# Reading side-chain changes in a minibinder against DNA polymerase III subunit epsilon

The starting design is an 82-residue minibinder containing both helix and strand, and its position on the target cannot be predicted with confidence. That target is DNA polymerase III subunit epsilon.

Target sequence: MYLFFDTETTGLPKSWKAPVTDLGNWPHIVQIAWAIFDEDGKRIAFHDYIIKPEDFVIPESATAIHGISTARALKKGRPAAEVLKEFSGAILDATRLVAHNLDFDEKMVRVELLRQGMPDVLGTIPMPKICTMKNSTAYCKIPGPYGDKWPKLSELHIKLFEVDFEDQHNAASDVLCCAKCFFELKRHSVICDSLSVPS

Starting binder sequence: YEVRFTREEFEELEKAALRQIRADHAGDPERRRRAERALKRLKALFKREGDDVVLDTDEYDLTLDEIEVLEDIMMYWRFLNQ

Folding the sequences together gives this model.
Amino acid sequence: MYLFFDTETTGLPKSWKAPVTDLGNWPHIVQIAWAIFDEDGKRIAFHDYIIKPEDFVIPESATAIHGISTARALKKGRPAAEVLKEFSGAILDATRLVAHNLDFDEKMVRVELLRQGMPDVLGTIPMPKICTMKNSTAYCKIPGPYGDKWPKLSELHIKLFEVDFEDQHNAASDVLCCAKCFFELKRHSVICDSLSVPS
Amino acid sequence: YEVRFTREEFEELEKAALRQIRADHAGDPERRRRAERALKRLKALFKREGDDVVLDTDEYDLTLDEIEVLEDIMMYWRFLNQ
């Protein structure tokens, strides 16, 4: 069982080198989506939740990217603890964890679990963790300022399918696109799902 | 090797690097001042080429502090451009 996930947040951390226990360093999750796929690439489950901002506001700069304002999240969001309890259950049943830019999204989930006083299931359960961004960098070969850049999900999708995908900047669309890209990369033998990218 | 950014990119990267230096060394003013000096020297070593700024790391004996700051700048650029 593959668990794909994606998050939208209030921004970037103050320091990329800080531990997840430095809670003030890290932004807050405002949306989380995940999908469960079987070994044949068939979608088994799909979830998409806005997180209610209980002790923070969502900056306009973040809203400009993902479209989730503080007002919208207060109206439509669910409590973080409830959503993370469901996600933790999905993590416990998964055999592989997959995301585009997994290192960041994993840290954001771990930080929020610690904020909620919940078990750090991502930090304690041994399973393969597969980043479609890092594992497709050499395949995409997009020039950056000092070598191949890490591809955007859109750039990866175009490389694999010669067209772009719709409804970008939404965790729900992005997680399904990530799953589509992952199985295509696996078909091309770019990704081996018995090995995880070190983090 | 050569490191190249647009001038606009580098202005944002410098601001981000300074924020990270302050966070990383909040309890150690001596380490913060060393890292800030490293950032200042790196900025002076980037040469303007049109709309870009360029550093050839092979032209200089960069200190360990300068190498660390440069790596943080490159990491931040990656997060901005994904």
């Amino acid at each position: 069982m593959y668990l794909f996930f994606d998050t939208e947040t209030t921004g970037l951390p103050k320091s990329w080198k800080a531990p997840v226990t430095d809670l003030g360093n890290w932004p807050h999750i405002v949306q989380i989506a995940w999908a469960i796929f079987d070994e044949d690439g068939k979608r088994i489950a799909f979830h998409d939740y806005i997180i209610k901002p209980e002790d923070f506001v969502i900056p306009e700069s973040a809203t400009a990217i993902h479209g989730i304002s503080t007002a919208r999240a207060l109206k439509k969001g669910r409590p973080a603890a409830e959503v993370l309890k469901e996600f933790s259950g999905a993590i416990l049943d998964a055999t592989r964890l997959v995301a585009h830019n997994l290192d960041f999204d994993e840290k954001m989930v771990r930080v929020e679990l610690l904020r909620q006083g919940m078990p750090d299931v991502l930090g304690t359960i041994p399973m393969p963790k597969i980043c479609t961004m890092k594992n497709s960098t050499a395949y995409c070969k997009i020039p950056g300022p000092y070598g191949d850049k890490w591809p955007k999900l859109s750039e990866l999708h175009i490389k694999l399918f010669e067209v772009d995908f719709e409804d970008q900047h939404n965790a729900a669309s992005d997680v399904l696109c990530c799953a589509k890209c992952f199985f295509e990369l696996k078909r091309h033998s770019v990704i081996c799902d018995s090995l995880s990218v070190p983090s | 090797y050569e490191v190249r950014f647009t001038r606009e990119e580098f202005e944002e990267l410098e601001k981000a690097a300074l924020r990270q230096i302050r966070a990383d060394h909040a309890g150690d003013p001596e380490r913060r001042r060393r890292a800030e000096r490293a950032l200042k020297r790196l900025k002076a070593l980037f040469k303007r080429e049109g709309d870009d700024v360029v550093l050839d790391t092979d032209e200089y004996d960069l200190t360990l502090d300068e190498i660390e700051v440069l790596e943080d700048i490159m990491m931040y650029w990656r997060f901005l451009n994904q």

Every structure and binding effect described here is computed rather than measured. Each variant makes one substitution in the binder and is compared with the baseline, meaning the best design up to that point.

## 1. Glutamate 2 to tryptophan

Q: Imagine the starting design with only glutamate 2 changed to tryptophan. How does its affinity compare?

A: Predicted affinity is roughly unchanged. Position 2 lies in the binder's first strand, and neither version has a reliable placement from which to read contacts. The starting design remains the baseline.

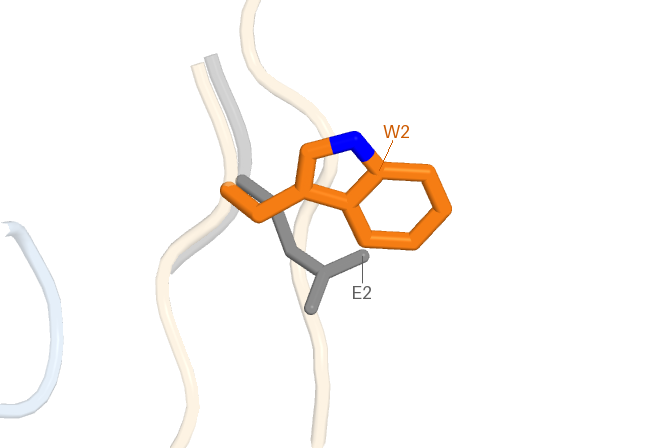
Glutamate 2 to tryptophan, with the old side chain gray and the new one orange; target residues, blue in close-ups, are too distant to appear here. Throughout, dashed lines are the polar contacts of just the one model drawn; the text counts only contacts that most of the models share.

## 2. Phenylalanine 79 to valine

Q: Does changing phenylalanine 79 to valine, in the third helix, make a better or a worse binder?

A: A worse one, by prediction, so Phe79 stays. Contacts are uncertain before and after, but valine gives up a broad aromatic surface and favors helices less, either of which could contribute.

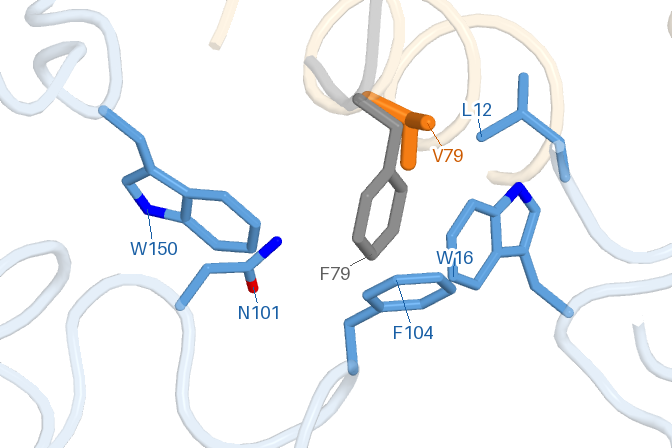
Phenylalanine 79 to valine, with target Leu12, Trp16, Asn101, Phe104 and Trp150.

## 3. Valine 3 to tyrosine

Q: Is the valine 3 to tyrosine variant worth making for tighter binding?

A: No, it is predicted to bind worse. A large aromatic group replaces a compact side chain in the first strand. Crowding is conceivable, though neither design is placed firmly enough to show it.

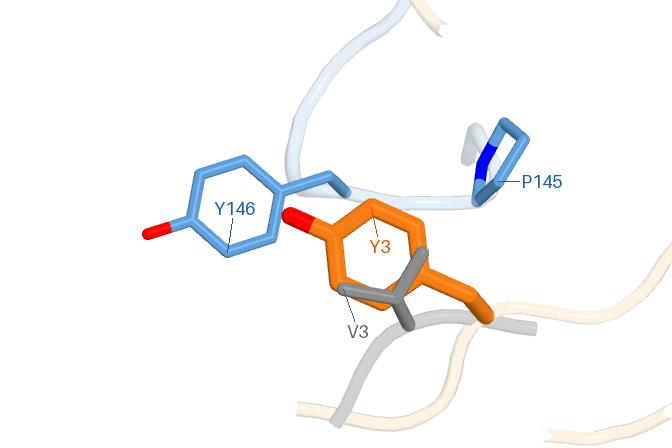
Valine 3 to tyrosine, with target Pro145 and Tyr146.

## 4. Valine 3 to phenylalanine

Q: Suppose the only change from the baseline is valine 3 to phenylalanine. What happens to affinity?

A: Predicted affinity falls, and the binder's placement remains uncertain. Phenylalanine is tyrosine without the hydroxyl, so that group alone is unlikely to explain the previous result.

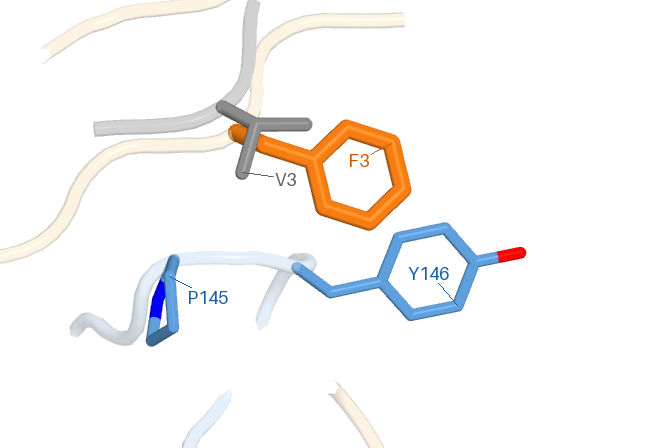
Valine 3 to phenylalanine, with target Pro145 and Tyr146.

## 5. Arginine 4 to tyrosine

Q: Is the binder better or worse after changing arginine 4 to tyrosine?

A: It is predicted to be worse. This first-strand position trades a flexible, positively charged chain for a rigid ring, and there are no dependable contacts to say which difference matters.

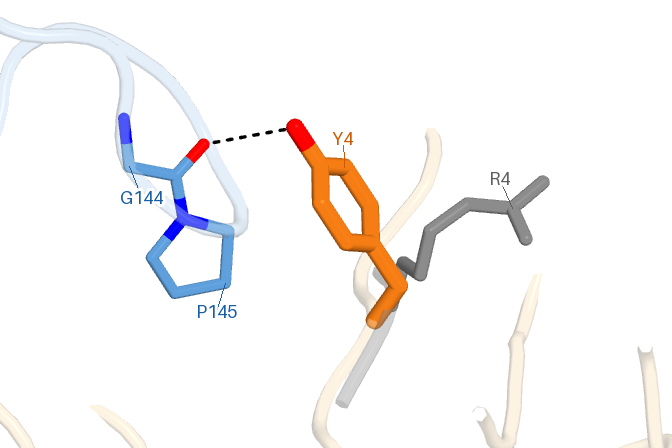
Arginine 4 to tyrosine, with target Gly144 and Pro145.

## 6. Arginine 4 to methionine

Q: If tighter binding is the goal, does arginine 4 to methionine merit synthesis?

A: Probably not, as computed binding looks unchanged. The baseline's contacts are uncertain, while Met4 just grazes target Pro145. Since methionine is tolerated and tyrosine is disfavored, flexibility may matter more here than charge. Arg4 is retained.

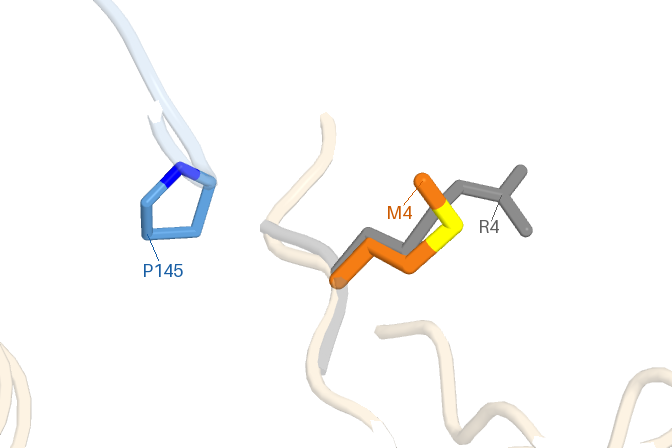
Arginine 4 to methionine, with target Pro145.

## 7. Phenylalanine 79 to tyrosine

Q: Picture the baseline with phenylalanine 79 changed to tyrosine. Where does its affinity stand?

A: Predicted affinity is comparable, and Phe79 stays. Neither version docks convincingly, but the contrast with valine suggests that this helix position prefers a large ring, with or without a hydroxyl.

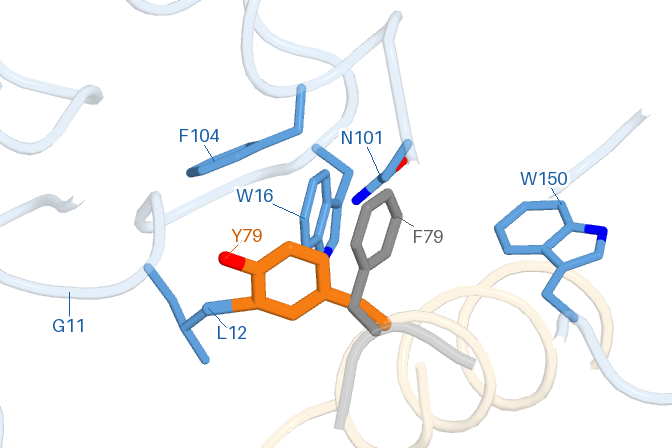
Phenylalanine 79 to tyrosine, with target Gly11, Leu12, Trp16, Asn101, Phe104 and Trp150.

## 8. Valine 3 to leucine

Q: Does valine 3 to leucine strengthen or weaken the binder?

A: It weakens predicted binding, again without trustworthy contacts. Leucine, phenylalanine and tyrosine are all larger than valine and lack its branch next to the backbone, so the strand may prefer that compact shape. The baseline is still the starting design.

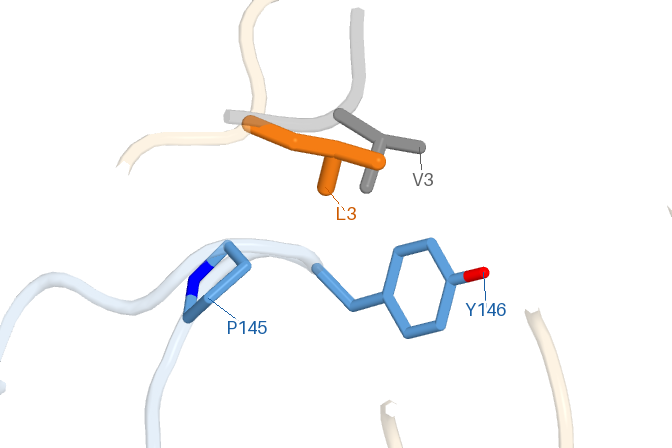
Valine 3 to leucine, with target Pro145 and Tyr146.

## 9. Methionine 74 to lysine

Q: Is methionine 74 to lysine, in the third helix, worth synthesizing for tighter binding?

A: Likely yes, since predicted binding improves. Where the starting design has no clear placement, this variant lays Lys74 against target Tyr146, and the lysine's backbone hydrogen bonds to that same loop residue.

Lysine's hydrocarbon stem can rest on a ring while its charged tip stays in water, which may suit this spot. Methionine has the same backbone, so the hydrogen bond alone does not explain the preference. Lys74 joins the baseline.

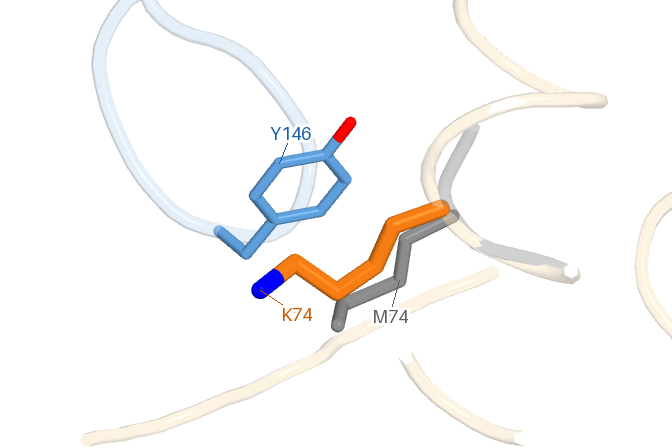
Methionine 74 to lysine, with target Tyr146.

## 10. Aspartate 72 to tyrosine

Q: Imagine a variant differing from the baseline only by aspartate 72 to tyrosine. How does its affinity compare?

A: Predicted affinity is lower. In the baseline, Asp72 on the third helix forms a salt bridge with target Lys17; with tyrosine, the binder's position becomes uncertain. A neutral ring cannot supply that charge pairing, which plausibly accounts for the loss. Asp72 stays.

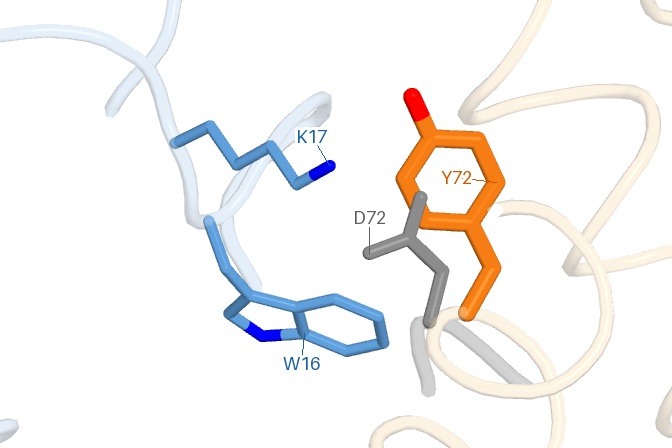
Aspartate 72 to tyrosine, with target Trp16 and Lys17.

## 11. Lysine 74 to histidine

Q: Does lysine 74 to histidine give a better or a worse binder?

A: A far worse one, according to the prediction. Lys74 packs against target Tyr146 and bonds to it through the backbone, whereas the histidine variant has no reliable placement. Histidine is shorter and, like methionine, mostly uncharged, so length and positive charge may both matter. Lys74 is kept.

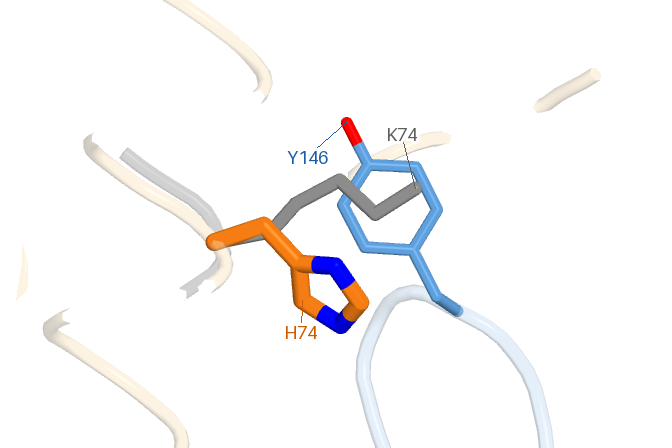
Lysine 74 to histidine, with target Tyr146.

## 12. Tyrosine 76 to isoleucine

Q: For tighter binding, is the tyrosine 76 to isoleucine variant worth making?

A: Yes, it is predicted to bind far better. Both side chains reach from the third helix to touch target Trp16, and the contact changes occur elsewhere. Binder Gln20, in the first helix, gains a hydrogen bond to the backbone of target Trp16. Binder Gln20 and Asp72 also come to rest against target Lys17, while binder Met75 loses its contact with Trp16.

One reading is that the smaller hydrophobic side chain lets this target loop settle more closely against both helices. The baseline now carries Lys74 and Ile76.

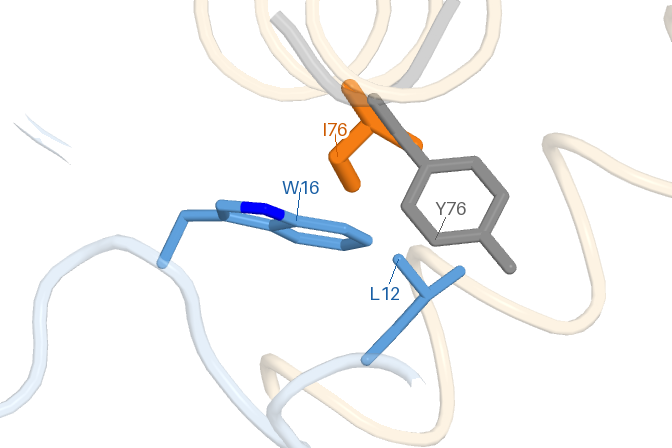
Tyrosine 76 to isoleucine, with target Leu12 and Trp16.

## 13. Arginine 78 to asparagine

Q: Suppose arginine 78, in the third helix, is changed to asparagine. What happens to affinity?

A: Modelled affinity stays about the same. Arg78 lies against target Tyr146 and Trp150 and hydrogen bonds to the backbone of target Asp148. Asn78 keeps the Trp150 contact but exchanges the others for a hydrogen bond to Tyr146. The gain and losses may offset each other, and the baseline is unchanged.

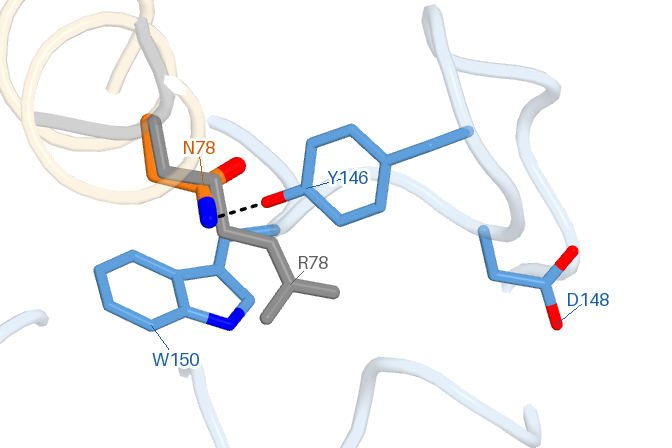
Arginine 78 to asparagine, with target Tyr146, Asp148 and Trp150.

## 14. Glutamate 2 to valine

Q: Does glutamate 2 to valine make the binder better or worse?

A: Neither, as predicted binding is comparable. Both side chains only brush target Pro145 and Tyr146, so a hydrophobic group probably finds little surface to cover. Glu2 stays.

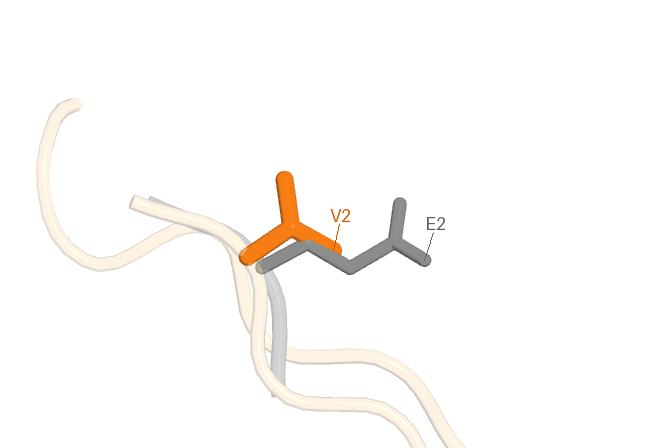
Glutamate 2 to valine, with no target residue near enough to draw.

## 15. Arginine 78 to glutamine

Q: Does arginine 78 to glutamine deserve synthesis if the aim is tighter binding?

A: Yes, the predicted improvement is large. Gln78 preserves arginine's packing against target Tyr146 and Trp150 and its bond to the Asp148 backbone. It adds contact with target Lys149 and hydrogen bonds to Tyr146 and the Trp150 backbone. Elsewhere, hydrogen bonds disappear between the binder's Lys74 backbone and target Tyr146, and between binder Gln82 and target Asn101.

An amide can both donate and accept hydrogen bonds, whereas arginine's side chain only donates. Asparagine offers the same amide on a chain one carbon shorter, so the benefit seems to need glutamine's reach too. Gln78 joins Lys74 and Ile76 in the baseline.

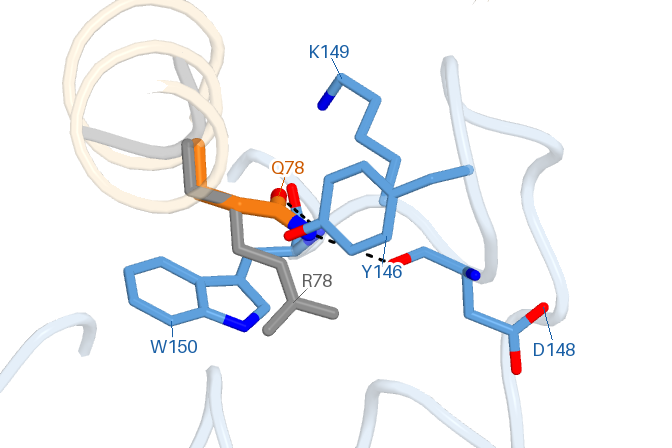
Arginine 78 to glutamine, with target Tyr146, Asp148, Lys149 and Trp150.

## 16. Lysine 74 to glutamate

Q: Picture the baseline with only lysine 74 changed to glutamate. How does its affinity compare?

A: Predicted affinity is far lower. Glu74 still touches target Tyr146, and binder Trp77 gains contact with target Gly144. However, binder Arg4 loses its backbone-to-backbone hydrogen bond with target Pro145, binder Asp72 stops packing against target Lys17, and binder Gln78 loses its hydrogen bond to Tyr146.

Reversing the charge may shift the whole binder. A preference for a long, positive side chain fits methionine and histidine as well, though no salt bridge at this position explains it. Lys74 stays.

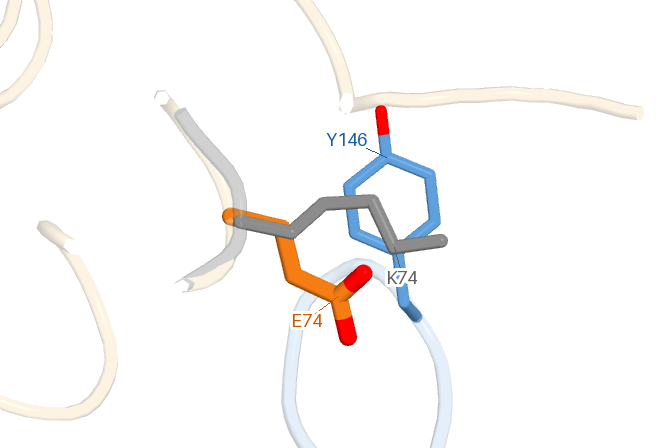
Lysine 74 to glutamate, with target Tyr146.

## 17. Methionine 75 to lysine

Q: Is the binder better or worse with methionine 75 changed to lysine?

A: It is expected to bind worse. Met75, in the third helix, rests against target Trp150, while Lys75 loses that contact and only skims target Tyr146. An uncharged, hydrophobic chain probably fits better beside this tryptophan, and Met75 is retained.

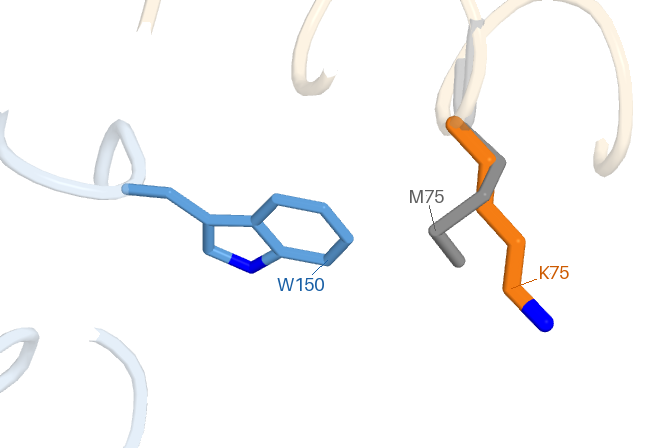
Methionine 75 to lysine, with target Trp150.

## 18. Glutamate 2 to tyrosine

Q: Is glutamate 2 to tyrosine worth making to tighten binding?

A: Probably not, because predicted binding hardly moves. Like glutamate, tyrosine makes only glancing contact with target Pro145 and Tyr146. Together with the tryptophan and valine results, this suggests that position 2 lies at the fringe of the interface. The baseline keeps Glu2.

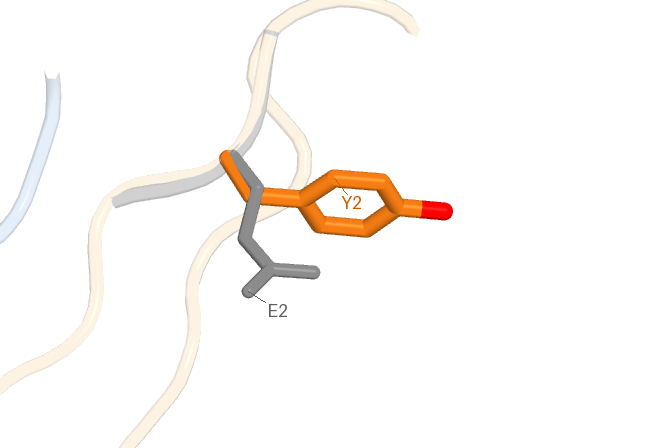
Glutamate 2 to tyrosine, with no target residue close enough to appear.

## The best design

The best design of the series is variant 15, which combines methionine 74 to lysine, tyrosine 76 to isoleucine and arginine 78 to glutamine. It is predicted to bind far better than the starting design, and its interface is modelled with confidence.

Final binder sequence: YEVRFTREEFEELEKAALRQIRADHAGDPERRRRAERALKRLKALFKREGDDVVLDTDEYDLTLDEIEVLEDIKMIWQFLNQ

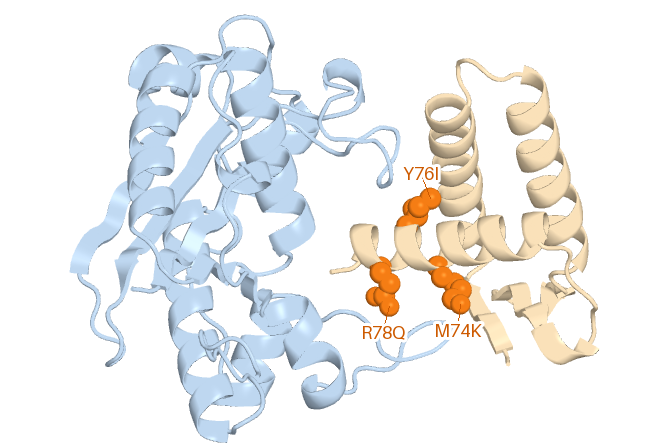
The whole final complex, with the target pale blue, the binder pale orange and the side chains that differ from the start as orange spheres.

## What this target wants from a binder

The predictions favor a binder that spans the target's loops around Trp16 and Lys17 and from Pro145 to Trp150, with its third helix carrying most of the interface.

Against the Pro145 to Trp150 loop, they favor a long, positive side chain at binder position 74, a hydrophobic one at 75 and an amide with glutamine's reach at 78. An aromatic ring suits position 79, which touches both target Trp16 and Trp150 in the final complex. In the binder's first strand, compact Val3 meets target Tyr146, while position 4 bonds to target Pro145 through the backbone and appears to prefer a flexible chain.

Near target Trp16, the predictions favor isoleucine over the bulkier tyrosine at binder position 76. Its benefit may be indirect, since Ile76 is not among the final design's main contacts. Target Lys17 calls for acidic partners, supplied by binder Asp24, Glu68 and Asp72, of which only Asp72 is varied here.

The predictions argue against larger side chains at binder position 3, tyrosine at 4 or 72, methionine, histidine or glutamate at 74, lysine at 75 and valine at 79. Position 2 makes little predicted difference with any of the side chains tried.